A nanobody on a bacterial kinase domain: a case study in interface design

The target is a protein kinase domain-containing protein from Fusobacterium; the chain used here may be one domain of it. Protein kinases transfer phosphate from ATP to other molecules.

Target sequence: MERKQLDSVLLREGKQFITYLITDEKGEKGILKLINPEYLKYDERYEKVKEQFQFEKQLLNLLKIEGIPKYIDGGENFLHLSYISGENLKKYVKMKELTLDEIENIICSIGEIVKKLHRYRVIHCDIKPENIIYDGEKISLIDFGSGAFQGEESIYIQGSKGFSAPEIYIKGMKRDIEDDTYSIAAVYQWLLNEKGYIDNIKDNEIFKIGLADKREKRFKSTDELIGAIKKIRRE

The binder is a nanobody, a single antibody domain that meets its target mainly through three loops, CDR1, CDR2 and CDR3.

Starting nanobody: QVQLQESGGGLVQAGGSLRLSCAASGSLDDVDIAGWYRQAPGKQREFVAISQDEHGGYAGSVKGRFTISRDNAKNTVYLQMNSLEPEDTAVYYCNVDIDDTEYWGQGTQVTVSA

Modelled complex:
């Protein structure tokens, strides 16, 4: 009795999750995301990690958006997702040059994906370079396990220093659009810094608003943020 | 232009059920996203339920009690509300998204008495 073989390549091994690139017999690629088997069965956080995983499954089945993974299959401890070509943005910037125009296009592409998420009332809550895949042409956004519907709390308080809005770290805080616009502004700032463009005085006005500590002082939509960036680029 | 008309609101005792209907003036086959929202006096409008095809998402406060559905033959979106609580008292609004354009109904009052 023969079993089909899937080639697998480790992409990421984290404390909670392991991610593999899988390739079937026909060369079709996919992503397999697993709960880390070394994660203790009786860890108090294990049940929340499972809820986070099931929420990602729910969101990926709901969302019909270009630039995110498609749900293929899943179970209690695994997700099988469509393949997204490219490299995460953190690695990409170390290997490639980027012009200001390319940085603007990257941020605009992220903004378009997130705008569509917000039409579903979904807040991603973890937008950062590691969760953005870029192949030199197309942007994709991954890792929806930290997300929430607008006006809801996240299942698990987990943020990324330097990219997550301050509210992400506050127990009981409900998620809103400005949590994601903060993170997009943070990625924009990070891209400029990585490529040596950060000293532009006009960009400081973007960050004064986009990275404001108080949610009500931030851009209220991705369109506002992107519009402000485009305006500054027009001399 | 798509017009939406909600119906089925009213007064109900706690623990009761209501079914809200949202009749669309055109085909739901072109609807990308359908949803229900609510606004209590003095509060911001809040998400209740959303659907895409056969999949739905729900606010935590209504999960397990409310169900969104569609009947494309009748061009109608439904919200089945069970085990109603006084906190569910609000004006309920239907929403659909077609070709990146949102359309809203005028709302229907739901009042849940203790």
């Amino acid at each position: 009795m023969e079993r089909k073989q899937l080639d697998s390549v480790l992409l990421r091994e984290g404390k909670q999750f392991i991610t593999y690139l899988i390739t079937d017999e026909k060369g079709e690629k996919g992503i397999l995301k697993l709960i880390n088997p070394e994660y203790l069965k009786y860890d108090e956080r294990y049940e929340k990690v499972k809820e986070q995983f099931q929420f990602e499954k729910q969101l990926l089945n709901l969302l019909k958006i270009e630039g995110i993974p498609k749900y293929i299959d899943g179970g209690e401890n695994f997700l099988h997702l469509s393949y997204i070509s490219g490299e995460n943005l953190k690695k990409y910037v170390k290997m490639k040059e980027l012009t200001l125009d390319e940085i603007e296009n990257i941020i605009c592409s992220i903004g378009e994906i997130v705008k569509k998420l917000h039409r579903y009332r979904v807040i991603h809550c973890d937008i950062k370079p590691e969760n953005i895949i870029y192949d030199g042409e197309k942007i994709s956004l991954i890792d929806f396990g930290s997300g929430a519907f607008q006006g809801e709390e996240s299942i698990y308080i987990q943020g990324s220093k330097g990219f997550s809005a301050p509210e992400i770290y506050i127990k009981g805080m409900k998620r809103d659009i400005e949590d994601d616009t903060y993170s997009i502004a943070a990625v924009y700032q990070w891209l400029l810094n990585e490529k040596g463009y950060i000293d532009n005085i006009k960009d400081n006005e973007i960050f004064k608003i986009g990275l404001a500590d108080k949610r009500e002082k931030r851009f209220k939509s991705t369109d506002e943020l992107i519009g402000a960036i485009k305006k500054i680029r027009r001399e | 232009q798509v017009q939406l008309q909600e119906s089925g609101g009213g007064l109900v005792q706690a623990g009761g059920s209501l079914r809200l209907s949202c009749a669309a003036s055109g085909s739901l086959d072109d609807v990308d996203i359908a949803g229900w929202y609510r606004q209590a006096p003095g509060k911001q409008r809040e998400f209740v339920a959303i659907s895409q095809d056969e999949h739905g998402g729900y606010a935590g406060s209504v999960k397990g009690r409310f169900t969104i559905s569609r009947d494309n033959a009748k061009n109608t979106v439904y919200l089945q509300m069970n085990s109603l609580e006084p906190e569910d008292t609000a004006v309920y609004y239907c929403n659909v998204d077609i070709d990146d354009t949102e359309y809203w109904g005028q709302g229907t009052q739901v009042t849940v008495s203790a």

Residues are numbered sequentially along each chain. The site on the target combines helix residues (Gln58, Asn61, Leu62, Lys115, Lys116, Arg119, Tyr120) with loop residues (Leu63, Lys64, Arg121, Phe149, Gln150, Glu152). It is rich in positive charge, with greasy and aromatic patches between. In the starting nanobody, Asp97 and Glu102 of CDR3 form salt bridges with target Arg119 and Arg121, while Ile33, Ile50 and Gln52 pack around target Tyr120. All structures here are computer models, and whether a change helps or hurts binding is likewise a computed forecast that no experiment has checked. The reference is the best design so far, at first the starting nanobody.

Trial 1. The mutant carries two replacements, tyrosine 58 to leucine in CDR2 and aspartate 100 to serine in CDR3, and is predicted to bind more weakly than the reference. Leu58 grazes target Gln58 and Phe149 just as Tyr58 did. Ser100 gains a hydrogen bond to target Arg119, which Asp100 only brushed, and the binder's Ile50 newly reaches Phe149. These contacts do not explain the loss. The reference stays.

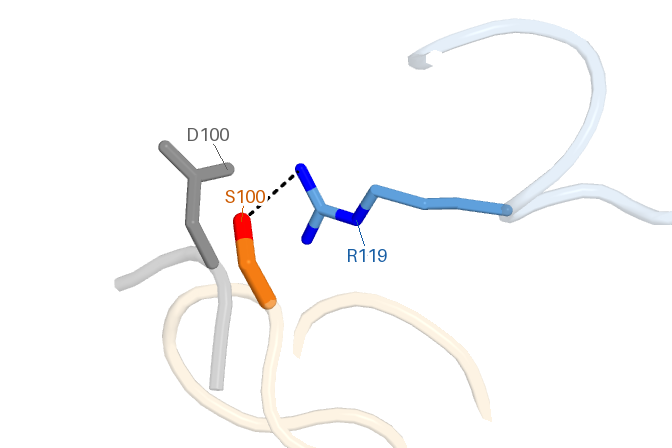
Aspartate 100 to serine beside target Arg119, with the old side chain in gray, the new one in orange and the target residue in blue. These views use one predicted model apiece and draw its polar contacts as dashes; the discussion ignores those that don't recur across predictions.

Trial 2. Glycine 57 to asparagine and tyrosine 58 to phenylalanine, neighbours in CDR2, are together predicted to be strongly deleterious. In the reference both residues lightly touch target Gln58 and Phe149; the mutant cannot be placed on the target with confidence. Asparagine's added bulk may be unwelcome where glycine has no side chain, but the pair cannot be separated. The reference is unchanged.

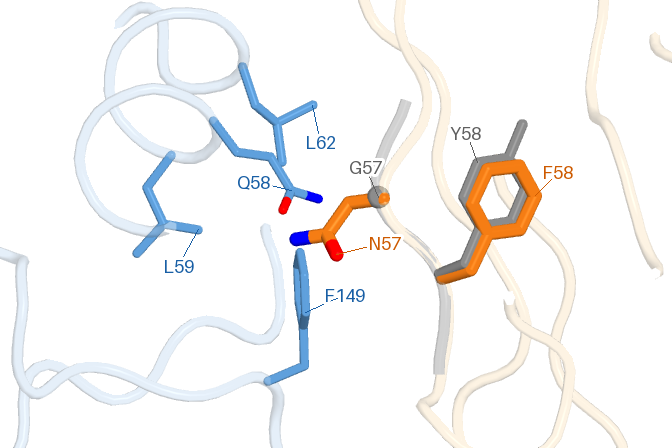
Glycine 57 to asparagine and tyrosine 58 to phenylalanine, laid onto the earlier design's pose near target Gln58, Leu59, Leu62 and Phe149.

Trial 3. Isoleucine 33 to leucine in CDR1 and aspartate 100 to phenylalanine in CDR3 give a mutant that is superior by the score, a plain predicted gain. Leu33 keeps the packing of Ile33 against target Arg119 and Tyr120. Phe100 covers Lys115 and Arg119, where Asp100 made only slight contact, and the binder's Asp32 now also packs against Arg119. The larger contact surface of phenylalanine probably contributes, though the two replacements were not tested apart. This mutant becomes the reference.

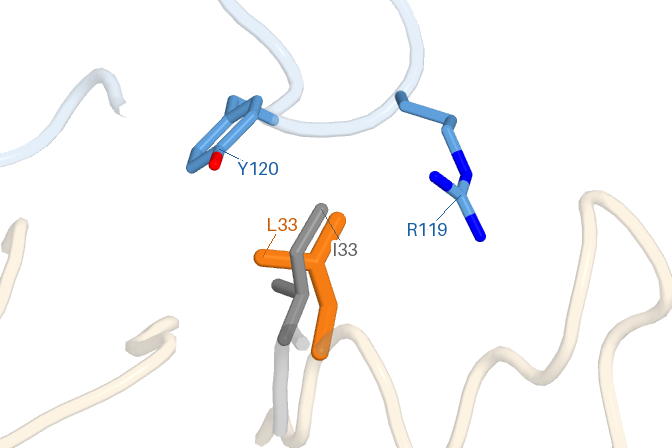
Isoleucine 33 to leucine against target Arg119 and Tyr120.

Trial 4. Three CDR2 replacements, isoleucine 50 to methionine, aspartate 53 to asparagine and tyrosine 58 to glutamine, are predicted to be severely harmful in combination. In the reference, Ile50 packs against target Leu62 and Tyr120, Asp53 forms a salt bridge with Lys64, and the backbone of Tyr58 hydrogen-bonds to Gln58. The mutant yields no trustworthy placement. Asparagine lacks the charge for that salt bridge, a likely part of the loss. The reference stands.

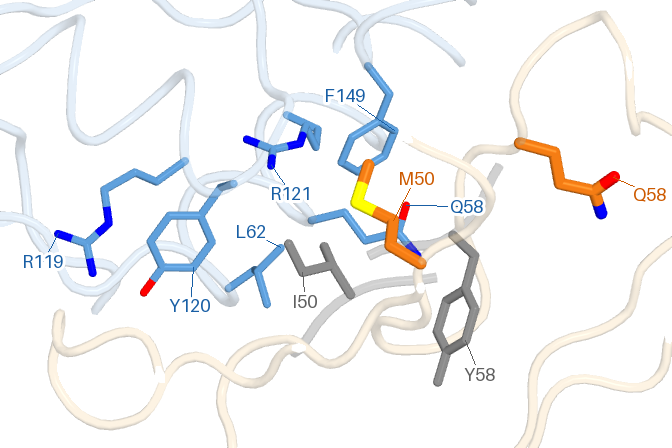
Isoleucine 50 to methionine and tyrosine 58 to glutamine among target Gln58, Leu62, Arg119, Tyr120, Arg121 and Phe149.

Trial 5. With phenylalanine 100 to glutamate and threonine 101 to valine, both in CDR3, the modelled interaction gets weaker. Glu100 still packs against target Arg119 but gives up Lys115, and the binder's Asp32 loses both its packing and its salt bridge with Arg119. Position 101 has no steady contact before or after. The lost Asp32 charge pairing plausibly accounts for some of the decline. The reference is kept.

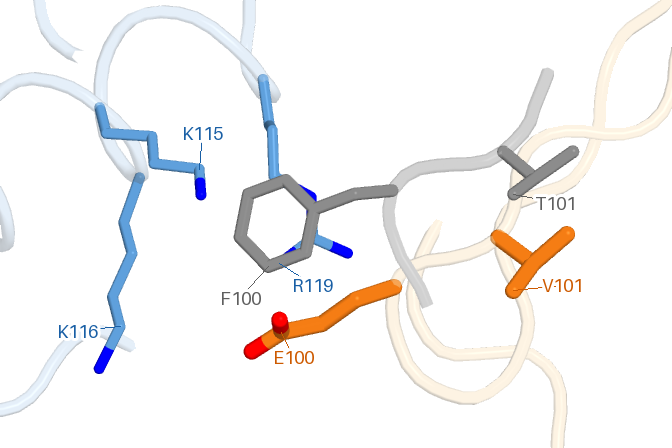
Phenylalanine 100 to glutamate and threonine 101 to valine near target Lys115, Lys116 and Arg119.

Trial 6. Aspartate 32 to leucine in CDR1, glycine 57 to serine and tyrosine 58 to tryptophan in CDR2 make a mutant far inferior by the score. Asp32 pairs with target Arg119 in the reference, Gly57 lies lightly against Gln58, Leu62 and Phe149, and the Tyr58 backbone bonds to Gln58. The model no longer settles on a reliable arrangement. Uncharged leucine cannot form the salt bridge, which probably matters, but the shares of the three are unknown. The reference does not change.

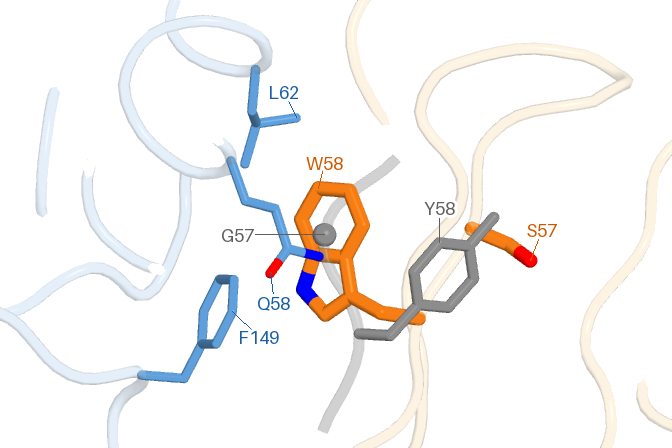
Tyrosine 58 to tryptophan and glycine 57 to serine near target Gln58, Leu62 and Phe149.

Trial 7. Glycine 57 to serine and alanine 59 to valine, both in CDR2, are predicted to bind much more weakly. Gly57 makes its light contacts in the reference, and Ala59 just meets target Glu152; the mutant's position on the target is uncertain. Both new side chains are larger, so crowding is a reasonable suspicion. The reference remains.

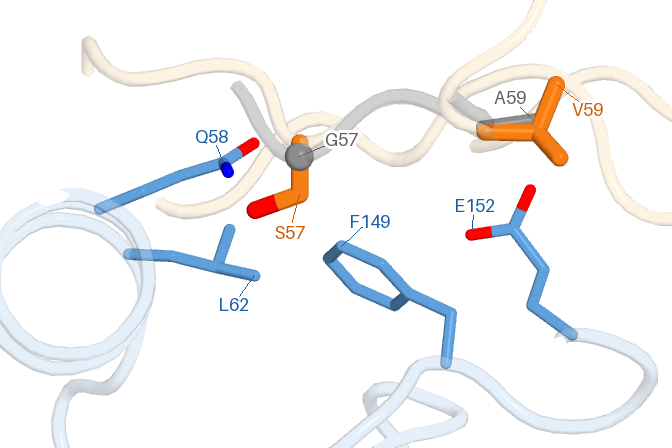
Glycine 57 to serine and alanine 59 to valine, laid onto the earlier design's pose near target Gln58, Leu62, Phe149 and Glu152.

Trial 8. Alanine 34 to threonine in CDR1, joined with phenylalanine 100 to glutamate in CDR3, is predicted to be neutral. Position 34 has no steady target contact with either residue. Glu100 keeps its packing against target Arg119 and exchanges packing on Lys115 for a salt bridge with it. That charge attraction may offset the lost aromatic surface. The reference is not replaced.

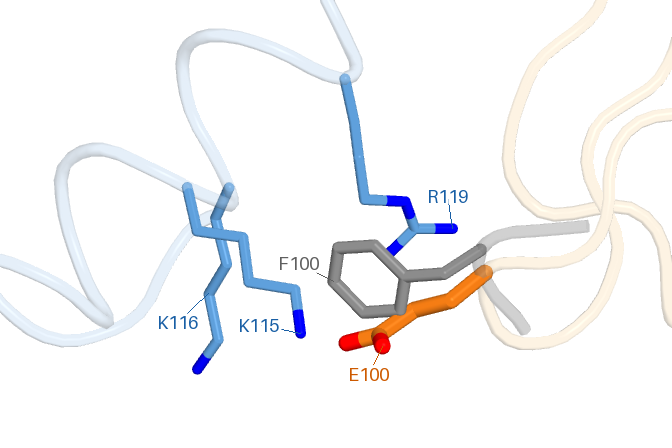
Phenylalanine 100 to glutamate near target Lys115, Lys116 and Arg119.

Trial 9. Aspartate 32 to tyrosine, leucine 33 to tryptophan and phenylalanine 100 to methionine are predicted to be highly deleterious together. All three reference residues contact target Arg119; Leu33 also packs on Tyr120 and Phe100 on Lys115. No dependable pose emerges for the mutant. Tyrosine brings no negative charge to replace that of Asp32, one probable weakness among three changes. The reference holds.

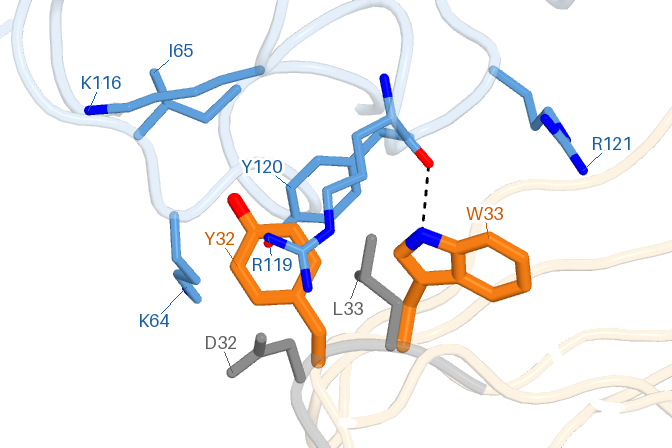
Leucine 33 to tryptophan and aspartate 32 to tyrosine near target Lys64, Ile65, Lys116, Arg119, Tyr120 and Arg121.

Trial 10. Glycine 57 to tyrosine in CDR2 and aspartate 97 to glycine in CDR3 produce a mutant whose modelled interaction is far weaker. Asp97 forms a salt bridge with target Arg119 in the reference, and glycine has no side chain with which to form one. That is a likely cost, though the bulky Tyr57 may add its own. The mutant cannot be positioned confidently, and the reference is retained.

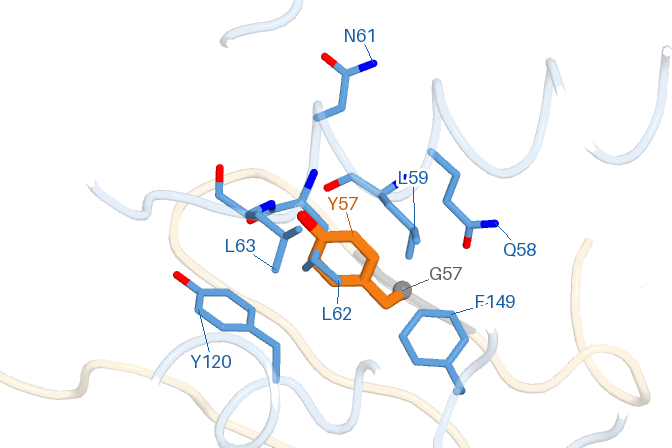
Glycine 57 to tyrosine, laid onto the earlier design's pose near target Gln58, Leu59, Asn61, Leu62, Leu63, Tyr120 and Phe149.

Trial 11. Glutamine 52 to valine, aspartate 53 to tryptophan and phenylalanine 100 to glutamine are predicted to be very harmful as a set. In the reference, Gln52 packs against target Lys64 and Tyr120 and hydrogen-bonds to Tyr120, Asp53 pairs with Lys64, and Phe100 packs on Lys115 and Arg119. The mutant's pose is unreliable. Valine's side chain cannot hydrogen-bond and tryptophan carries no negative charge, so polar links are probably lost. The reference is as before.

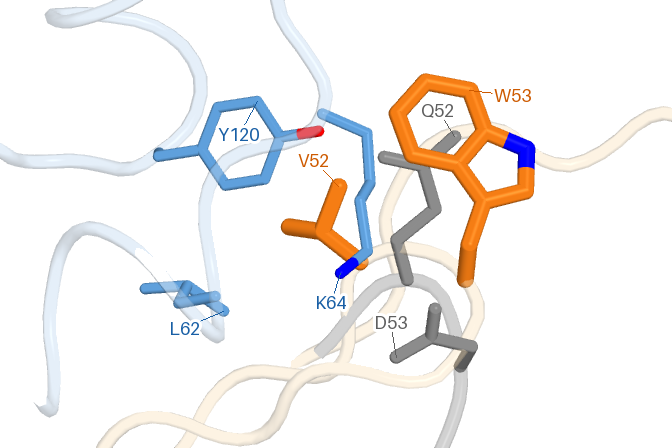
Glutamine 52 to valine and aspartate 53 to tryptophan, laid onto the earlier design's pose near target Leu62, Lys64 and Tyr120.

Trial 12. Glycine 57 to alanine and tyrosine 58 to tryptophan give a mutant that is much inferior by the score. Alanine is the smallest side chain that can be added to glycine, while tryptophan is larger than tyrosine. The mutant again lacks a clear placement, so no new contacts can be read, and which replacement does the damage stays open. The reference carries on.

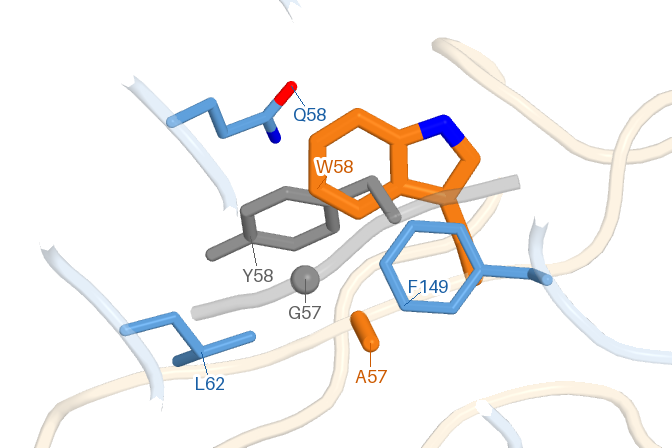
Tyrosine 58 to tryptophan and glycine 57 to alanine near target Gln58, Leu62 and Phe149.

Trial 13. Glutamine 52 to lysine in CDR2 and aspartate 97 to proline in CDR3 are predicted to bind far more weakly. Gln52 contacts target Lys64 and Tyr120 in the reference, and Asp97 holds Arg119 by a salt bridge. Proline has no charge to keep that bridge, a likely contributor. The mutant has no convincing pose, and the reference stays in place.

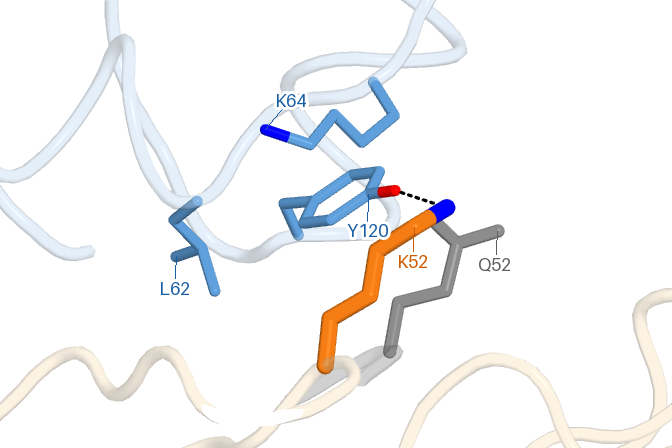
Glutamine 52 to lysine near target Leu62, Lys64 and Tyr120.

Trial 14. Glutamine 52 to arginine and phenylalanine 100 to tyrosine are together predicted to be beneficial, by a plain margin. Arg52 gives up the hydrogen bond to target Tyr120, but its side chain bonds to the backbone of Asn61 and Leu62 and packs on Leu62, Lys64 and Tyr120. Tyr100 keeps the packing on Lys115 and Arg119. Arginine's long, polar side chain may gain more from the new bonds than it loses by lying near the like charge of Lys64. This mutant becomes the reference.

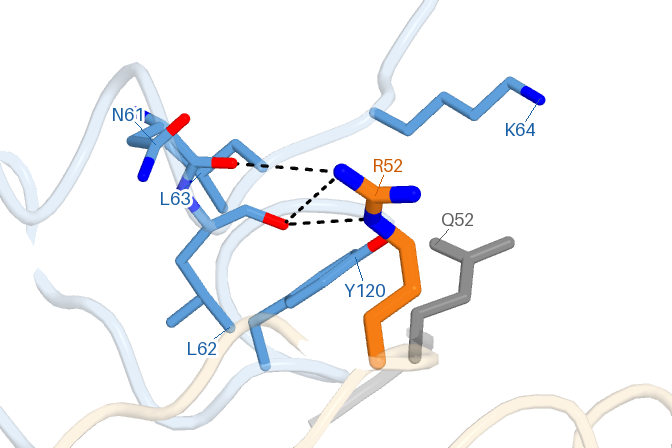
Glutamine 52 to arginine near target Asn61, Leu62, Leu63, Lys64 and Tyr120.

Trial 15. Alanine 34 to serine in CDR1 and aspartate 99 to asparagine in CDR3 are predicted to be harmless, with no real change either way. Position 34 still has no steady target contact, and Asn99 skims target Arg119 as Asp99 did. With so little contact at either position, an even result is unsurprising. The reference is not updated.

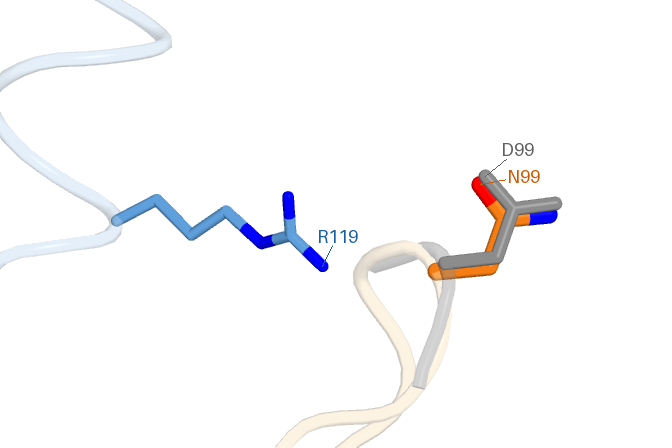
Aspartate 99 to asparagine near target Arg119.

Trial 16. Alanine 34 to serine, histidine 55 to lysine and glycine 56 to alanine form a mutant predicted to be helpful, again by a plain margin. Lys55 preserves the hydrogen bond to target Asn61 and the packing on Asn61 and Leu62 that His55 made. Ala56 touches only Leu62, no longer Gln58. Elsewhere, the binder's Phe47 adds packing on Arg121 and its Lys63 a hydrogen bond to Gln58. These additions may underlie the gain, but no single replacement can be credited. This mutant becomes the reference.

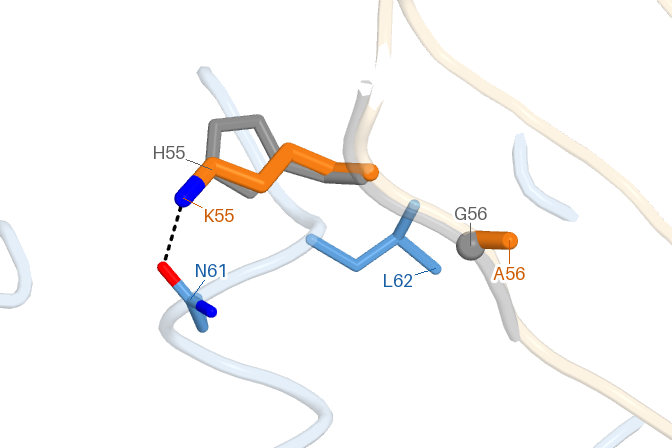
Histidine 55 to lysine and glycine 56 to alanine near target Asn61 and Leu62.

Trial 17. Glycine 57 to arginine and aspartate 99 to glutamate are predicted to be sharply deleterious. The modelled nanobody sits differently on the target: Arg57 packs on Pro166 and forms a salt bridge with Asp213, while Glu99 pairs with Lys15. Opposite charges probably favor these new pairings, yet they do not make up for the original interface. The reference is kept.

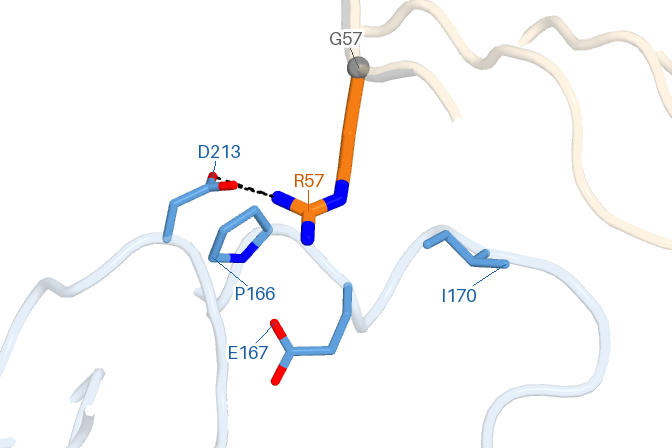
Glycine 57 to arginine near target Pro166, Glu167, Ile170 and Asp213, with the old binder laid onto the new pose.

The best design overall is therefore the mutant of trial 16. It differs from the starting nanobody by Leu33, Ser34, Arg52, Lys55, Ala56 and Tyr100, and is predicted to bind far better.

Final nanobody: QVQLQESGGGLVQAGGSLRLSCAASGSLDDVDLSGWYRQAPGKQREFVAISRDEKAGYAGSVKGRFTISRDNAKNTVYLQMNSLEPEDTAVYYCNVDIDYTEYWGQGTQVTVSA

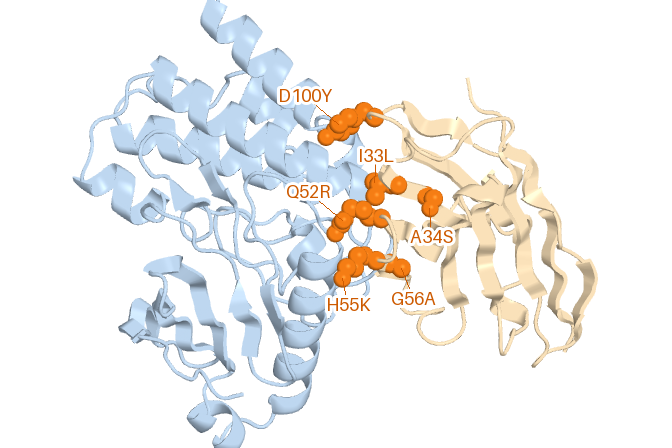
The whole final complex, with the target in pale blue, the binder in pale orange and the side chains that differ from the start as orange spheres.

What this target wants from a binder, as far as the predictions favor anything, is negative charge facing its arginines. Asp32 and Asp97 pair with target Arg119, and Glu102 with Arg121. Mutants that lose Asp32 or Asp97 all fare far worse, though always with other changes present. Asp53, which pairs with Lys64 in an earlier reference, shows the same pattern.

Beside the charges, the site accepts packing. Leucine suits position 33, against Arg119 and Tyr120, and an aromatic residue at position 100 lies well over Lys115 and Arg119. Glutamate there is about even in one pairing and worse in another. At position 52, a long side chain that reaches the backbone of Asn61 and Leu62 is favored: arginine appears in a better design, while lysine and valine appear only in much worse ones. Lysine 55 keeps the link to Asn61.

The clearest caution concerns Gly57. Every replacement tried, from alanine to arginine, belongs to a far worse mutant, so glycine is best left alone, even though none was tested by itself. Tyr58 is also best kept, with the same reservation. Position 34, away from steady contact, tolerates small changes.